# Designing a nanobody against ribosomal protein uS17

An isoleucine with glutamates close by on either side marks this site on small ribosomal subunit protein uS17 from Treponema denticola. The site lies mostly on strands, and the binder is a 118-residue nanobody. All structures and binding effects described here come from computation rather than experiment.

Target sequence: METTENTKKIGKREFVGIVTSDKMNKTIVVEVRTKKLHKLYKKYVSSSKKYKAHDEENTAHIGDTVRIVEHKPISKDKAWMLTEVIERAK

Starting binder: QVQLQESGGGLVQAGGSLRLSCAASGTISSLLYMGWYRQAPGKERELVAGINSRGNTRYADSVKSRFTISRDNAKNTVYLQMNSLKPEDTAVYYCAAVPKDNYGPFYWGQGTQVTVSS

A model of the two together, with the target as the first chain:
Amino acid sequence: METTENTKKIGKREFVGIVTSDKMNKTIVVEVRTKKLHKLYKKYVSSSKKYKAHDEENTAHIGDTVRIVEHKPISKDKAWMLTEVIERAK
Amino acid sequence: QVQLQESGGGLVQAGGSLRLSCAASGTISSLLYMGWYRQAPGKERELVAGINSRGNTRYADSVKSRFTISRDNAKNTVYLQMNSLKPEDTAVYYCAAVPKDNYGPFYWGQGTQVTVSS
Repeated sequence: METTENTKKIGKREFVGIVTSDKMNKTIVVEVRTKKLHKLYKKYVSSSKKYKAHDEENTAHIGDTVRIVEHKPISKDKAWMLTEVIERAK
Repeated sequence: QVQLQESGGGLVQAGGSLRLSCAASGTISSLLYMGWYRQAPGKERELVAGINSRGNTRYADSVKSRFTISRDNAKNTVYLQMNSLKPEDTAVYYCAAVPKDNYGPFYWGQGTQVTVSS
């Protein structure tokens, strides 16, 4: 139950990433990459993390650019929700 | 690293028109996607229209044929022409953008109010 005035600073994170797996029913794996300056090599390198997100209608497919939002856990490893397919791979 | 500034909102009578603009600034050599979203009081934010860097557009069914999205890549600006406005279109309209590498944050503007009176 949400308390009206005590939670105004807590926001849900959202990320843009690319779908790397759509094999599971109602579940996609989304890769989110960031670029970080590598202090030793003095150049930017990519780093990435994969998130499982709920896709109720199975609408997203491998290669799609998607927006996901943080959500209460739907299952042990699934705490993200597909909110939008931004661009199709094909 | 992208800042979005909406303009063009206001009060208009039903049947009227408005043109919204959203200018992107900051680290903006290219944006993959720009779009318009809206949120009425008590409702969730919803897609209105989106346009990618190739010019492909998409629209919510509720605004199809009445609203037109376009972009000027040279100005990093997206426009929403809203015709035949209805009271149901009353909402705060937000610009949104995705960088070319299509990773990381989804950028939002601060919003502009559109009010359509009957």

Numbering runs sequentially along each chain, rather than by an antibody scheme. Each trial makes a substitution in the reference, the best design so far. The binder's variable loops are CDR1, CDR2 and CDR3.

## Trial 1

Problem: Binder Leu31, in CDR1, has no steady contact with the target. What does changing leucine 31 to phenylalanine do?

Solution: Predicted affinity is essentially unchanged, and the reference stays. The ring finds no lasting partner either, probably because it lies too far from the target.

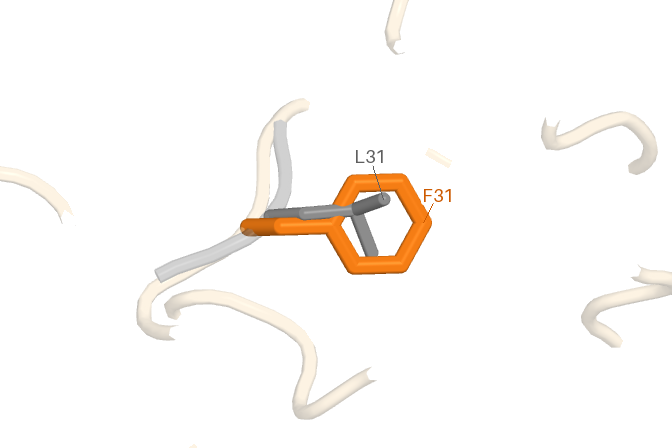
Leucine 31 to phenylalanine, with no target residue near enough to draw; close-ups show old side chains in gray, new ones in orange and target residues in blue. The close-ups each come from a single predicted structure, whose polar contacts are dashed; only those that persist from model to model count as bonds in the text.

## Trial 2

Problem: In CDR3, binder Phe106 rests against target Val16, Arg67 and Ile86. What follows from phenylalanine 106 to tyrosine?

Solution: The substitution is predicted to be severely damaging and is dropped. No reliable binding arrangement emerges. The added hydroxyl may be hard to accommodate in a snug, largely nonpolar patch.

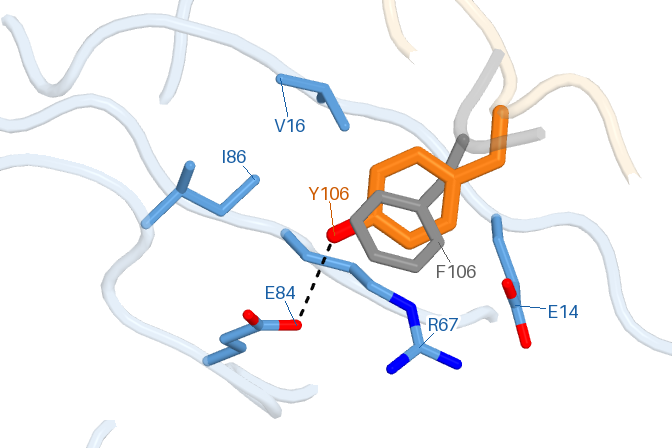
Phenylalanine 106 to tyrosine, beside target Val16, Arg67 and Ile86.

## Trial 3

Problem: Binder Gly104, in CDR3, hydrogen-bonds backbone to backbone with target Val16. How does glycine 104 to aspartate fare?

Solution: It scores far below the reference, and the model cannot place the binder with confidence. Backbone pairing brings the chains close together, so there is probably little room for a side chain.

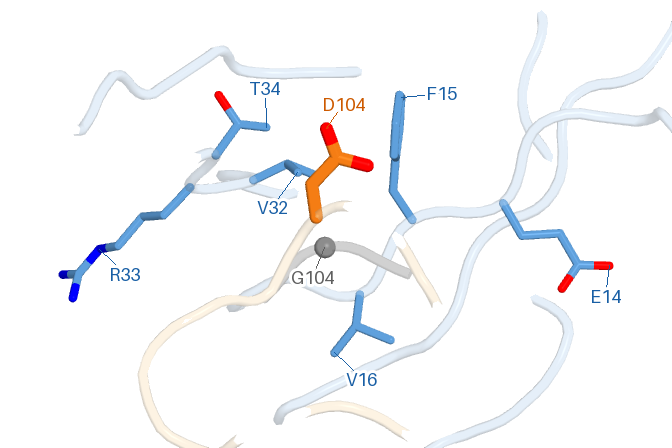
Glycine 104 to aspartate, near target Phe15, Val16 and Arg33.

## Trial 4

Problem: Next along CDR3, binder Pro105 only grazes target Val16. What is the effect of proline 105 to tyrosine?

Solution: This is predicted to boost binding, and the design becomes the reference. Tyr105 lies against target Thr34, suggesting that its broad ring covers surface that proline cannot reach.

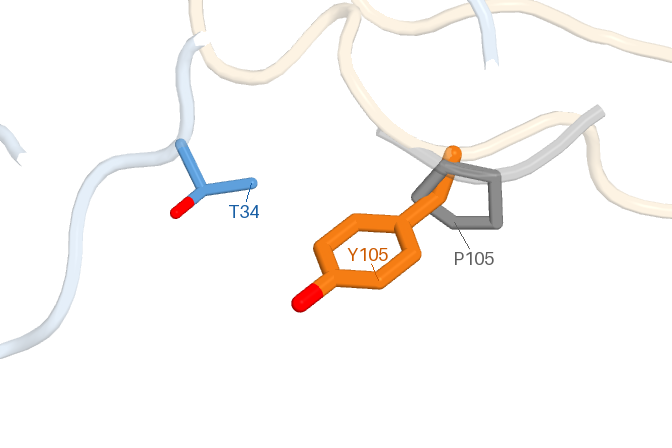
Proline 105 to tyrosine, with target Thr34.

## Trial 5

Problem: Binder Tyr105 now leans on target Thr34. What happens with tyrosine 105 to serine?

Solution: Predicted affinity is lower, so tyrosine stays. Serine makes no stable contact. Binder Tyr37 also loses its packing on target Glu84, binder Gly104 its bond to target Val16, and binder Phe106 its contact with target Ile86. The ring may therefore help steady the wider interface.

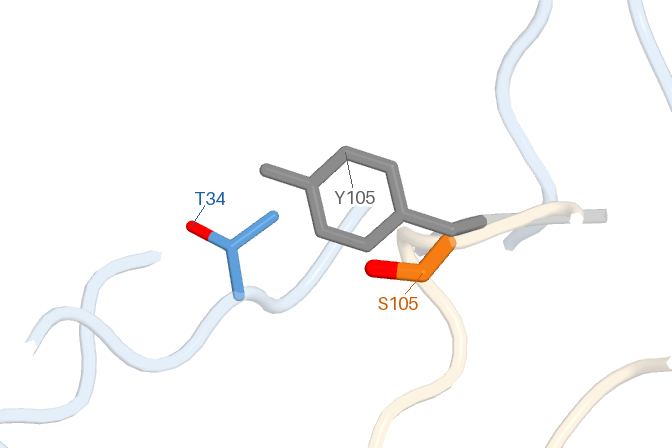
Tyrosine 105 to serine, with target Thr34.

## Trial 6

Problem: Binder Tyr103, in CDR3, spreads across target Val16, Gly17, Ile18 and Arg33. What does tyrosine 103 to proline do?

Solution: The design is predicted to bind more tightly and takes over as the reference. Proline merely brushes target Val16 and Arg33, but binder Asn102 now sits against target Lys35 and hydrogen-bonds to its backbone. Proline restricts backbone motion and may hold the loop in a shape that outweighs the lost packing.

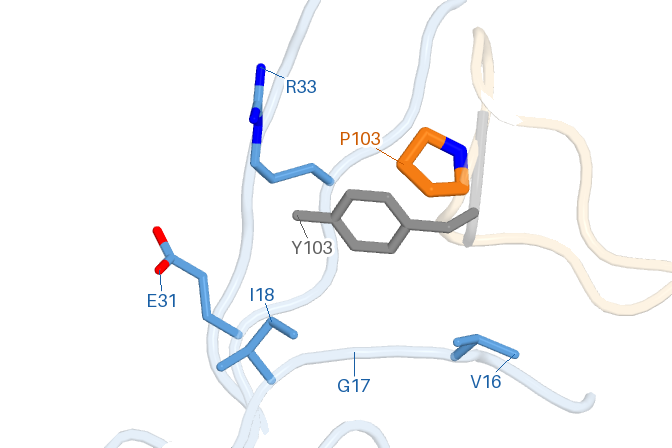
Tyrosine 103 to proline, near target Val16, Gly17, Ile18 and Arg33.

## Trial 7

Problem: In CDR1, binder Tyr33 presses on target Ile86. How does tyrosine 33 to tryptophan compare?

Solution: It is predicted to diminish binding sharply and is set aside. Tryptophan still meets target Ile86, but the salt bridge from binder Arg58 to target Glu84 disappears. The larger ring may disturb the fit of its neighbours.

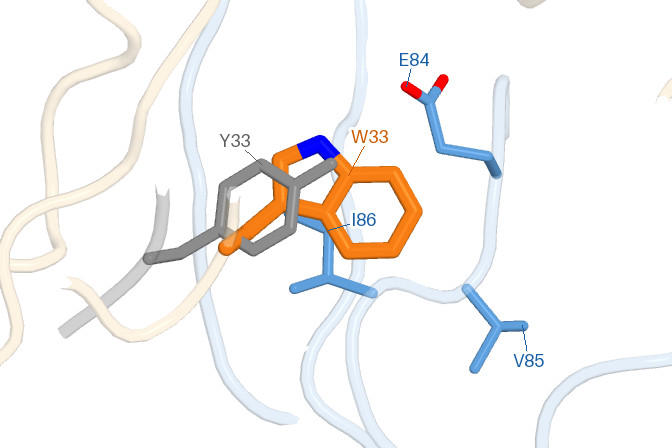
Tyrosine 33 to tryptophan, beside target Glu84 and Ile86.

## Trial 8

Problem: In the current reference, binder Tyr105 contacts target Phe15 as well as Thr34. What follows from tyrosine 105 to aspartate?

Solution: Predicted affinity is much lower, and tyrosine is retained. Aspartate forms a salt bridge with target Arg33 and touches target Lys35, but the binder shifts and its Asn102 no longer packs against that lysine. An exposed charge pair apparently cannot replace the aromatic packing.

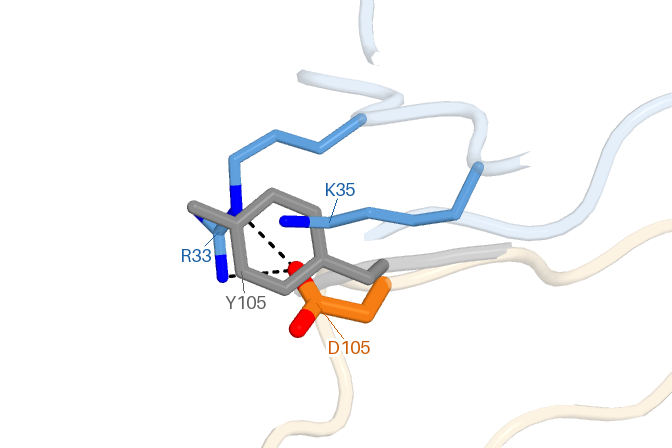
Tyrosine 105 to aspartate, with target Arg33 and Lys35 and the old binder laid onto the new pose.

## Trial 9

Problem: Binder Gly104 now pairs with the backbones of target Val16 and Arg33. What is the effect of glycine 104 to tyrosine?

Solution: The design scores far below the reference, so glycine stays. Tyrosine lies against target Gly17, Ile18, Val32 and Arg33, but the backbone pairing is gone and the binder moves. Binder Leu32 gains contact with target Glu87, while binder Val98 leaves target Val16 and binder Asn102 leaves target Lys35. The ring seems to fit only by displacing the loop.

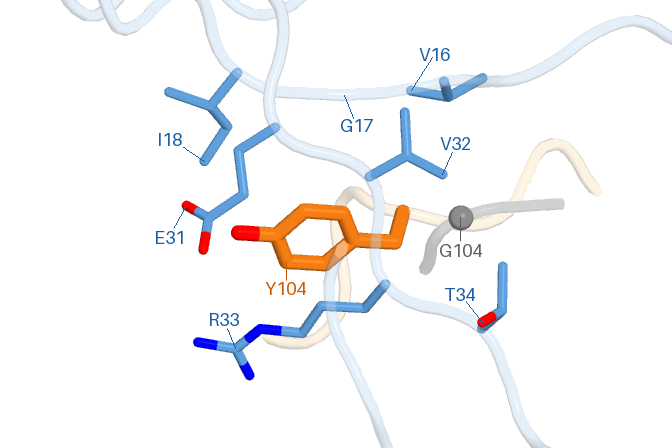
Glycine 104 to tyrosine, among target Val16, Gly17, Ile18, Val32 and Arg33.

## Trial 10

Problem: Binder Asn52, in CDR2, hydrogen-bonds to target Glu87. What happens with asparagine 52 to aspartate?

Solution: The substitution is predicted to be tolerated without clear gain, so the reference stands. Aspartate sits against target Glu87 despite their like charges. New contacts may offset the repulsion: binder Ser53 hydrogen-bonds to that glutamate, binder Arg54 bonds to the backbone of target Arg88, and binder Phe106 reaches target Glu14.

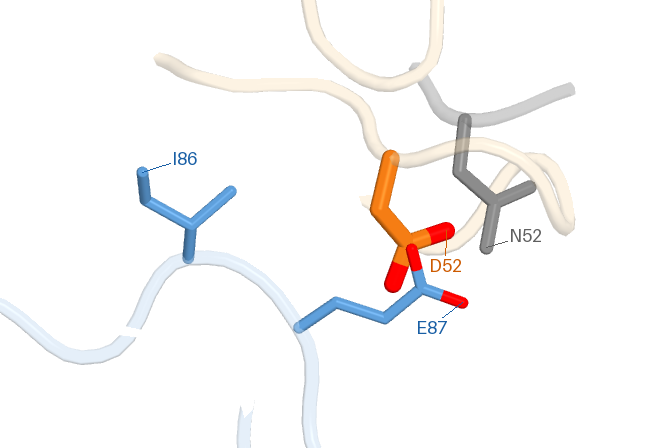
Asparagine 52 to aspartate, beside target Ile86 and Glu87.

## Trial 11

Problem: Binder Asn52 still has its hydrogen bond to target Glu87. How does asparagine 52 to serine fare?

Solution: This design is predicted to bind more weakly and is dropped. The binder shifts, with serine bonding to target Glu84 and touching target Ile86, while binder Asn102 loses its packing on target Lys35. Since aspartate is tolerated, side-chain length may matter more here than charge.

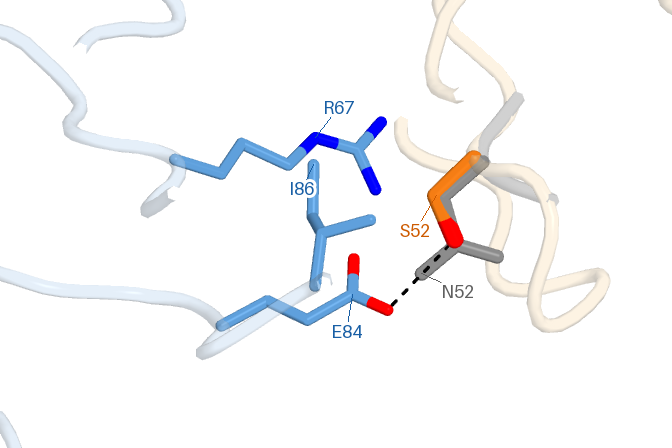
Asparagine 52 to serine, with target Glu84 and Ile86 and the old binder laid onto the new pose.

## Trial 12

Problem: Binder Tyr33 rests on target Ile86. What does tyrosine 33 to threonine do?

Solution: Predicted affinity is far lower, and tyrosine remains. Threonine still touches target Ile86, so the contacts do not explain the loss. Taken with tryptophan, the result suggests a need for tyrosine's particular size and shape.

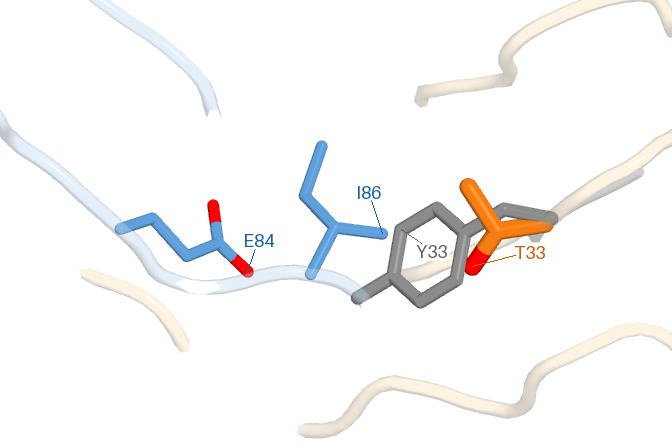
Tyrosine 33 to threonine, beside target Glu84 and Ile86.

## Trial 13

Problem: Binder Phe106 sits among target Val16, Arg67 and Ile86. What follows from phenylalanine 106 to glycine?

Solution: The substitution is predicted to be highly damaging and is discarded. Glycine hardly reaches target Val16. In the binder's framework, Tyr37 gains a hydrogen bond to target Arg67, Trp108 packs against the same arginine, and Arg45 forms a salt bridge with target Glu14. These apparently cannot make up for the missing ring.

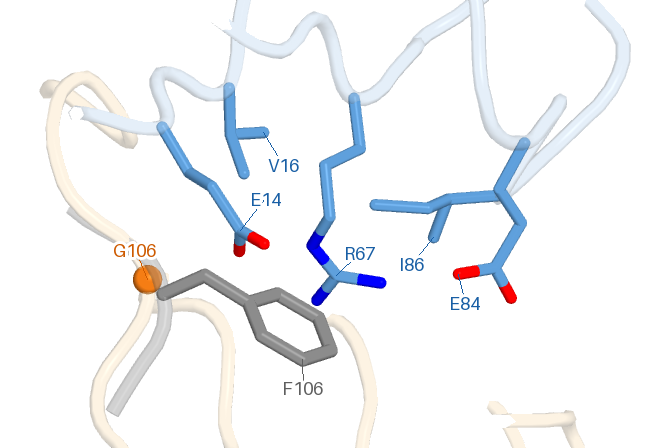
Phenylalanine 106 to glycine, near target Val16, Arg67 and Ile86.

## Trial 14

Problem: Binder Leu32, in CDR1, makes no lasting contact with the target. What is the effect of leucine 32 to serine?

Solution: It is predicted to be advantageous, giving a new reference. Serine has no steady partner either, and binder Val98 loses contact with target Val16. The contacts leave the gain unexplained, though a small polar residue might suit the loop's own shape.

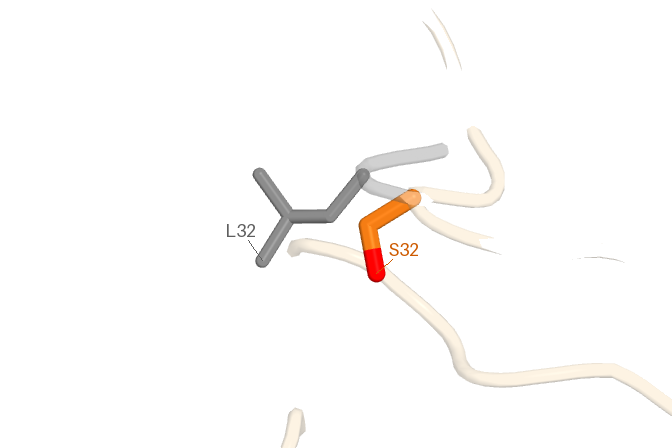
Leucine 32 to serine, with no target residue close enough to draw.

## Trial 15

Problem: In CDR2, binder Arg54 forms a salt bridge with target Glu87. What happens with arginine 54 to tyrosine?

Solution: The design scores about level with the reference, which is kept. Tyrosine makes no persistent contact, so the salt bridge appears to contribute little.

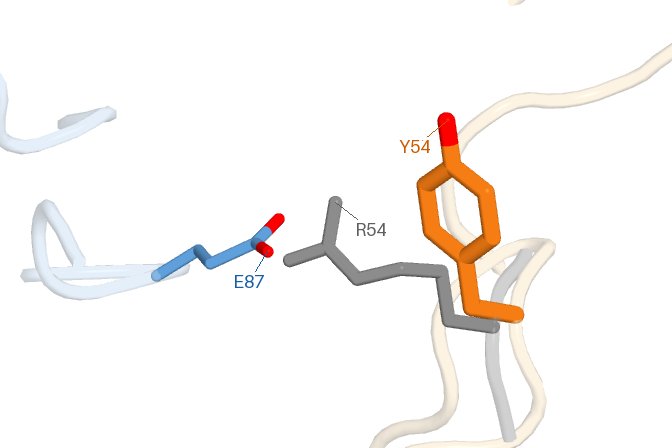
Arginine 54 to tyrosine, with target Glu87.

## Trial 16

Problem: Binder Arg54 remains paired with target Glu87. How does arginine 54 to alanine compare?

Solution: Predicted affinity again hardly moves, and arginine stays. Alanine has no steady target contact. With large and small replacements both tolerated, this charge pair may be one that water solvates just as well when apart.

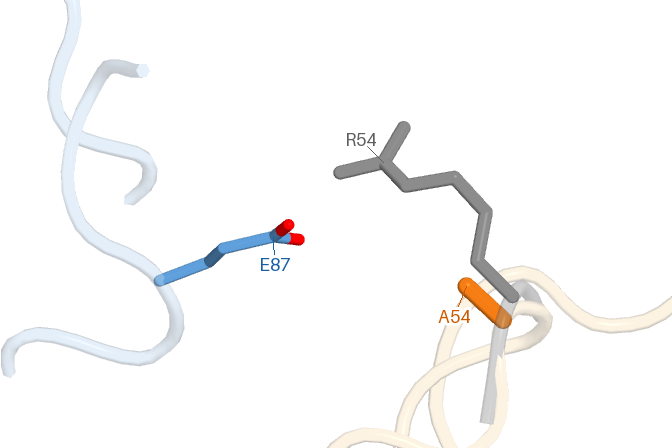
Arginine 54 to alanine, with target Glu87.

## Trial 17

Problem: Binder Arg58, in CDR2, forms a salt bridge with target Glu84, lies against target Ile86 and hydrogen-bonds to its backbone. What does arginine 58 to tyrosine do?

Solution: It is predicted to diminish binding greatly and is not kept. No dependable placement of the binder is found. A rigid, neutral ring probably cannot reproduce arginine's combination of charge, reach and hydrogen bonding.

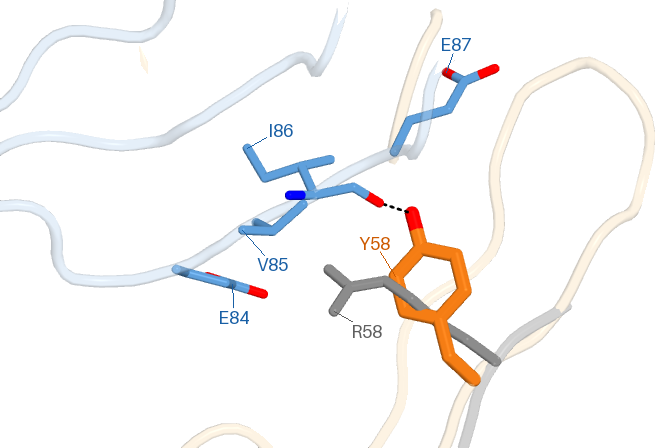
Arginine 58 to tyrosine, beside target Glu84 and Ile86.

## Trial 18

Problem: Binder Gly104 bonds to the backbones of target Val16 and Arg33. What follows from glycine 104 to valine?

Solution: The design is predicted to bind far more weakly, so glycine is retained. Valine keeps the bond to target Val16 and touches target Phe15, Val32 and Thr34, but loses the bond to target Arg33. Packing is also lost between binder Asn102 and target Lys35, and between binder Tyr105 and target Thr34. As with aspartate and tyrosine, a side chain seems to crowd the loop.

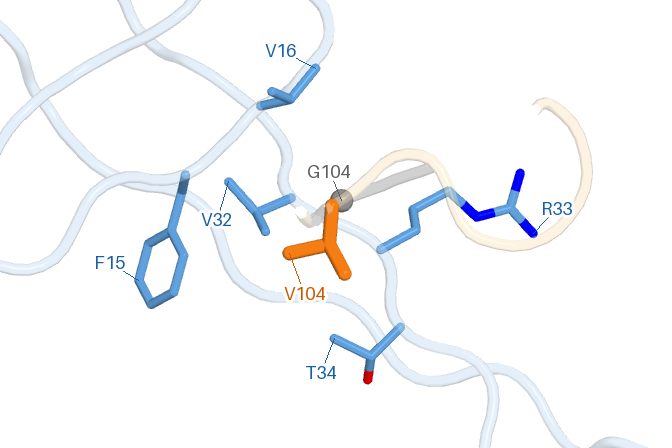
Glycine 104 to valine, among target Phe15, Val16, Val32, Arg33 and Thr34.

## What this target wants from a binder

The best design is the reference from trial 14, combining proline 105 to tyrosine, tyrosine 103 to proline and leucine 32 to serine. Its predicted affinity is far higher than that of the starting binder, and its interface is modelled with confidence.

Final binder: QVQLQESGGGLVQAGGSLRLSCAASGTISSLSYMGWYRQAPGKERELVAGINSRGNTRYADSVKSRFTISRDNAKNTVYLQMNSLKPEDTAVYYCAAVPKDNPGYFYWGQGTQVTVSS

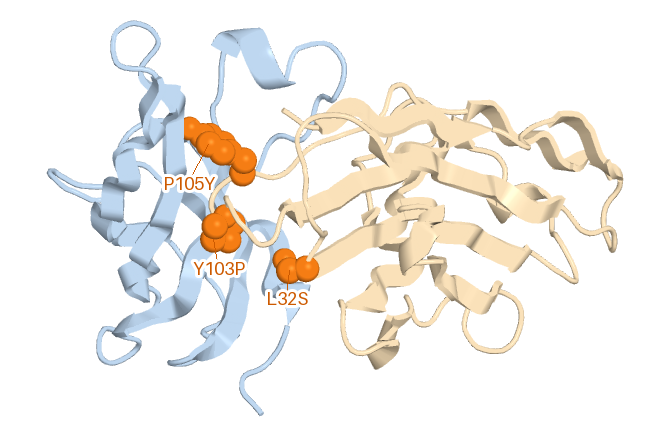
The final complex, with the target in pale blue, the binder in pale orange and the side chains that differ from the start as orange spheres.

In CDR3, the predictions favor glycine at binder position 104, allowing backbone pairing with target Val16 and Arg33. They favor proline before it, with binder Asn102 reaching target Thr34 and Lys35. After it come aromatic rings: tyrosine at 105 against target Phe15 and Thr34, and phenylalanine at 106 against target Val16, Arg67 and Ile86.

Around target Ile86, they favor binder Tyr33 for packing, Arg58 for packing and a salt bridge to target Glu84, and an asparagine-sized residue at 52 beside target Glu87. The binder's framework residues Tyr37 and Trp108 hydrogen-bond to target Glu84 and Glu14 respectively, though neither is varied. Serine is preferred to leucine at binder position 32 for unclear reasons, while 31 and 54 accept the replacements tried.

The predictions argue against adding a side chain at binder position 104, putting small polar or acidic residues at 105, shortening 52, or resizing 33 or 106. They also argue against trading Arg58 for tyrosine: its contacts appear to matter, whereas the salt bridge from binder Arg54 looks dispensable.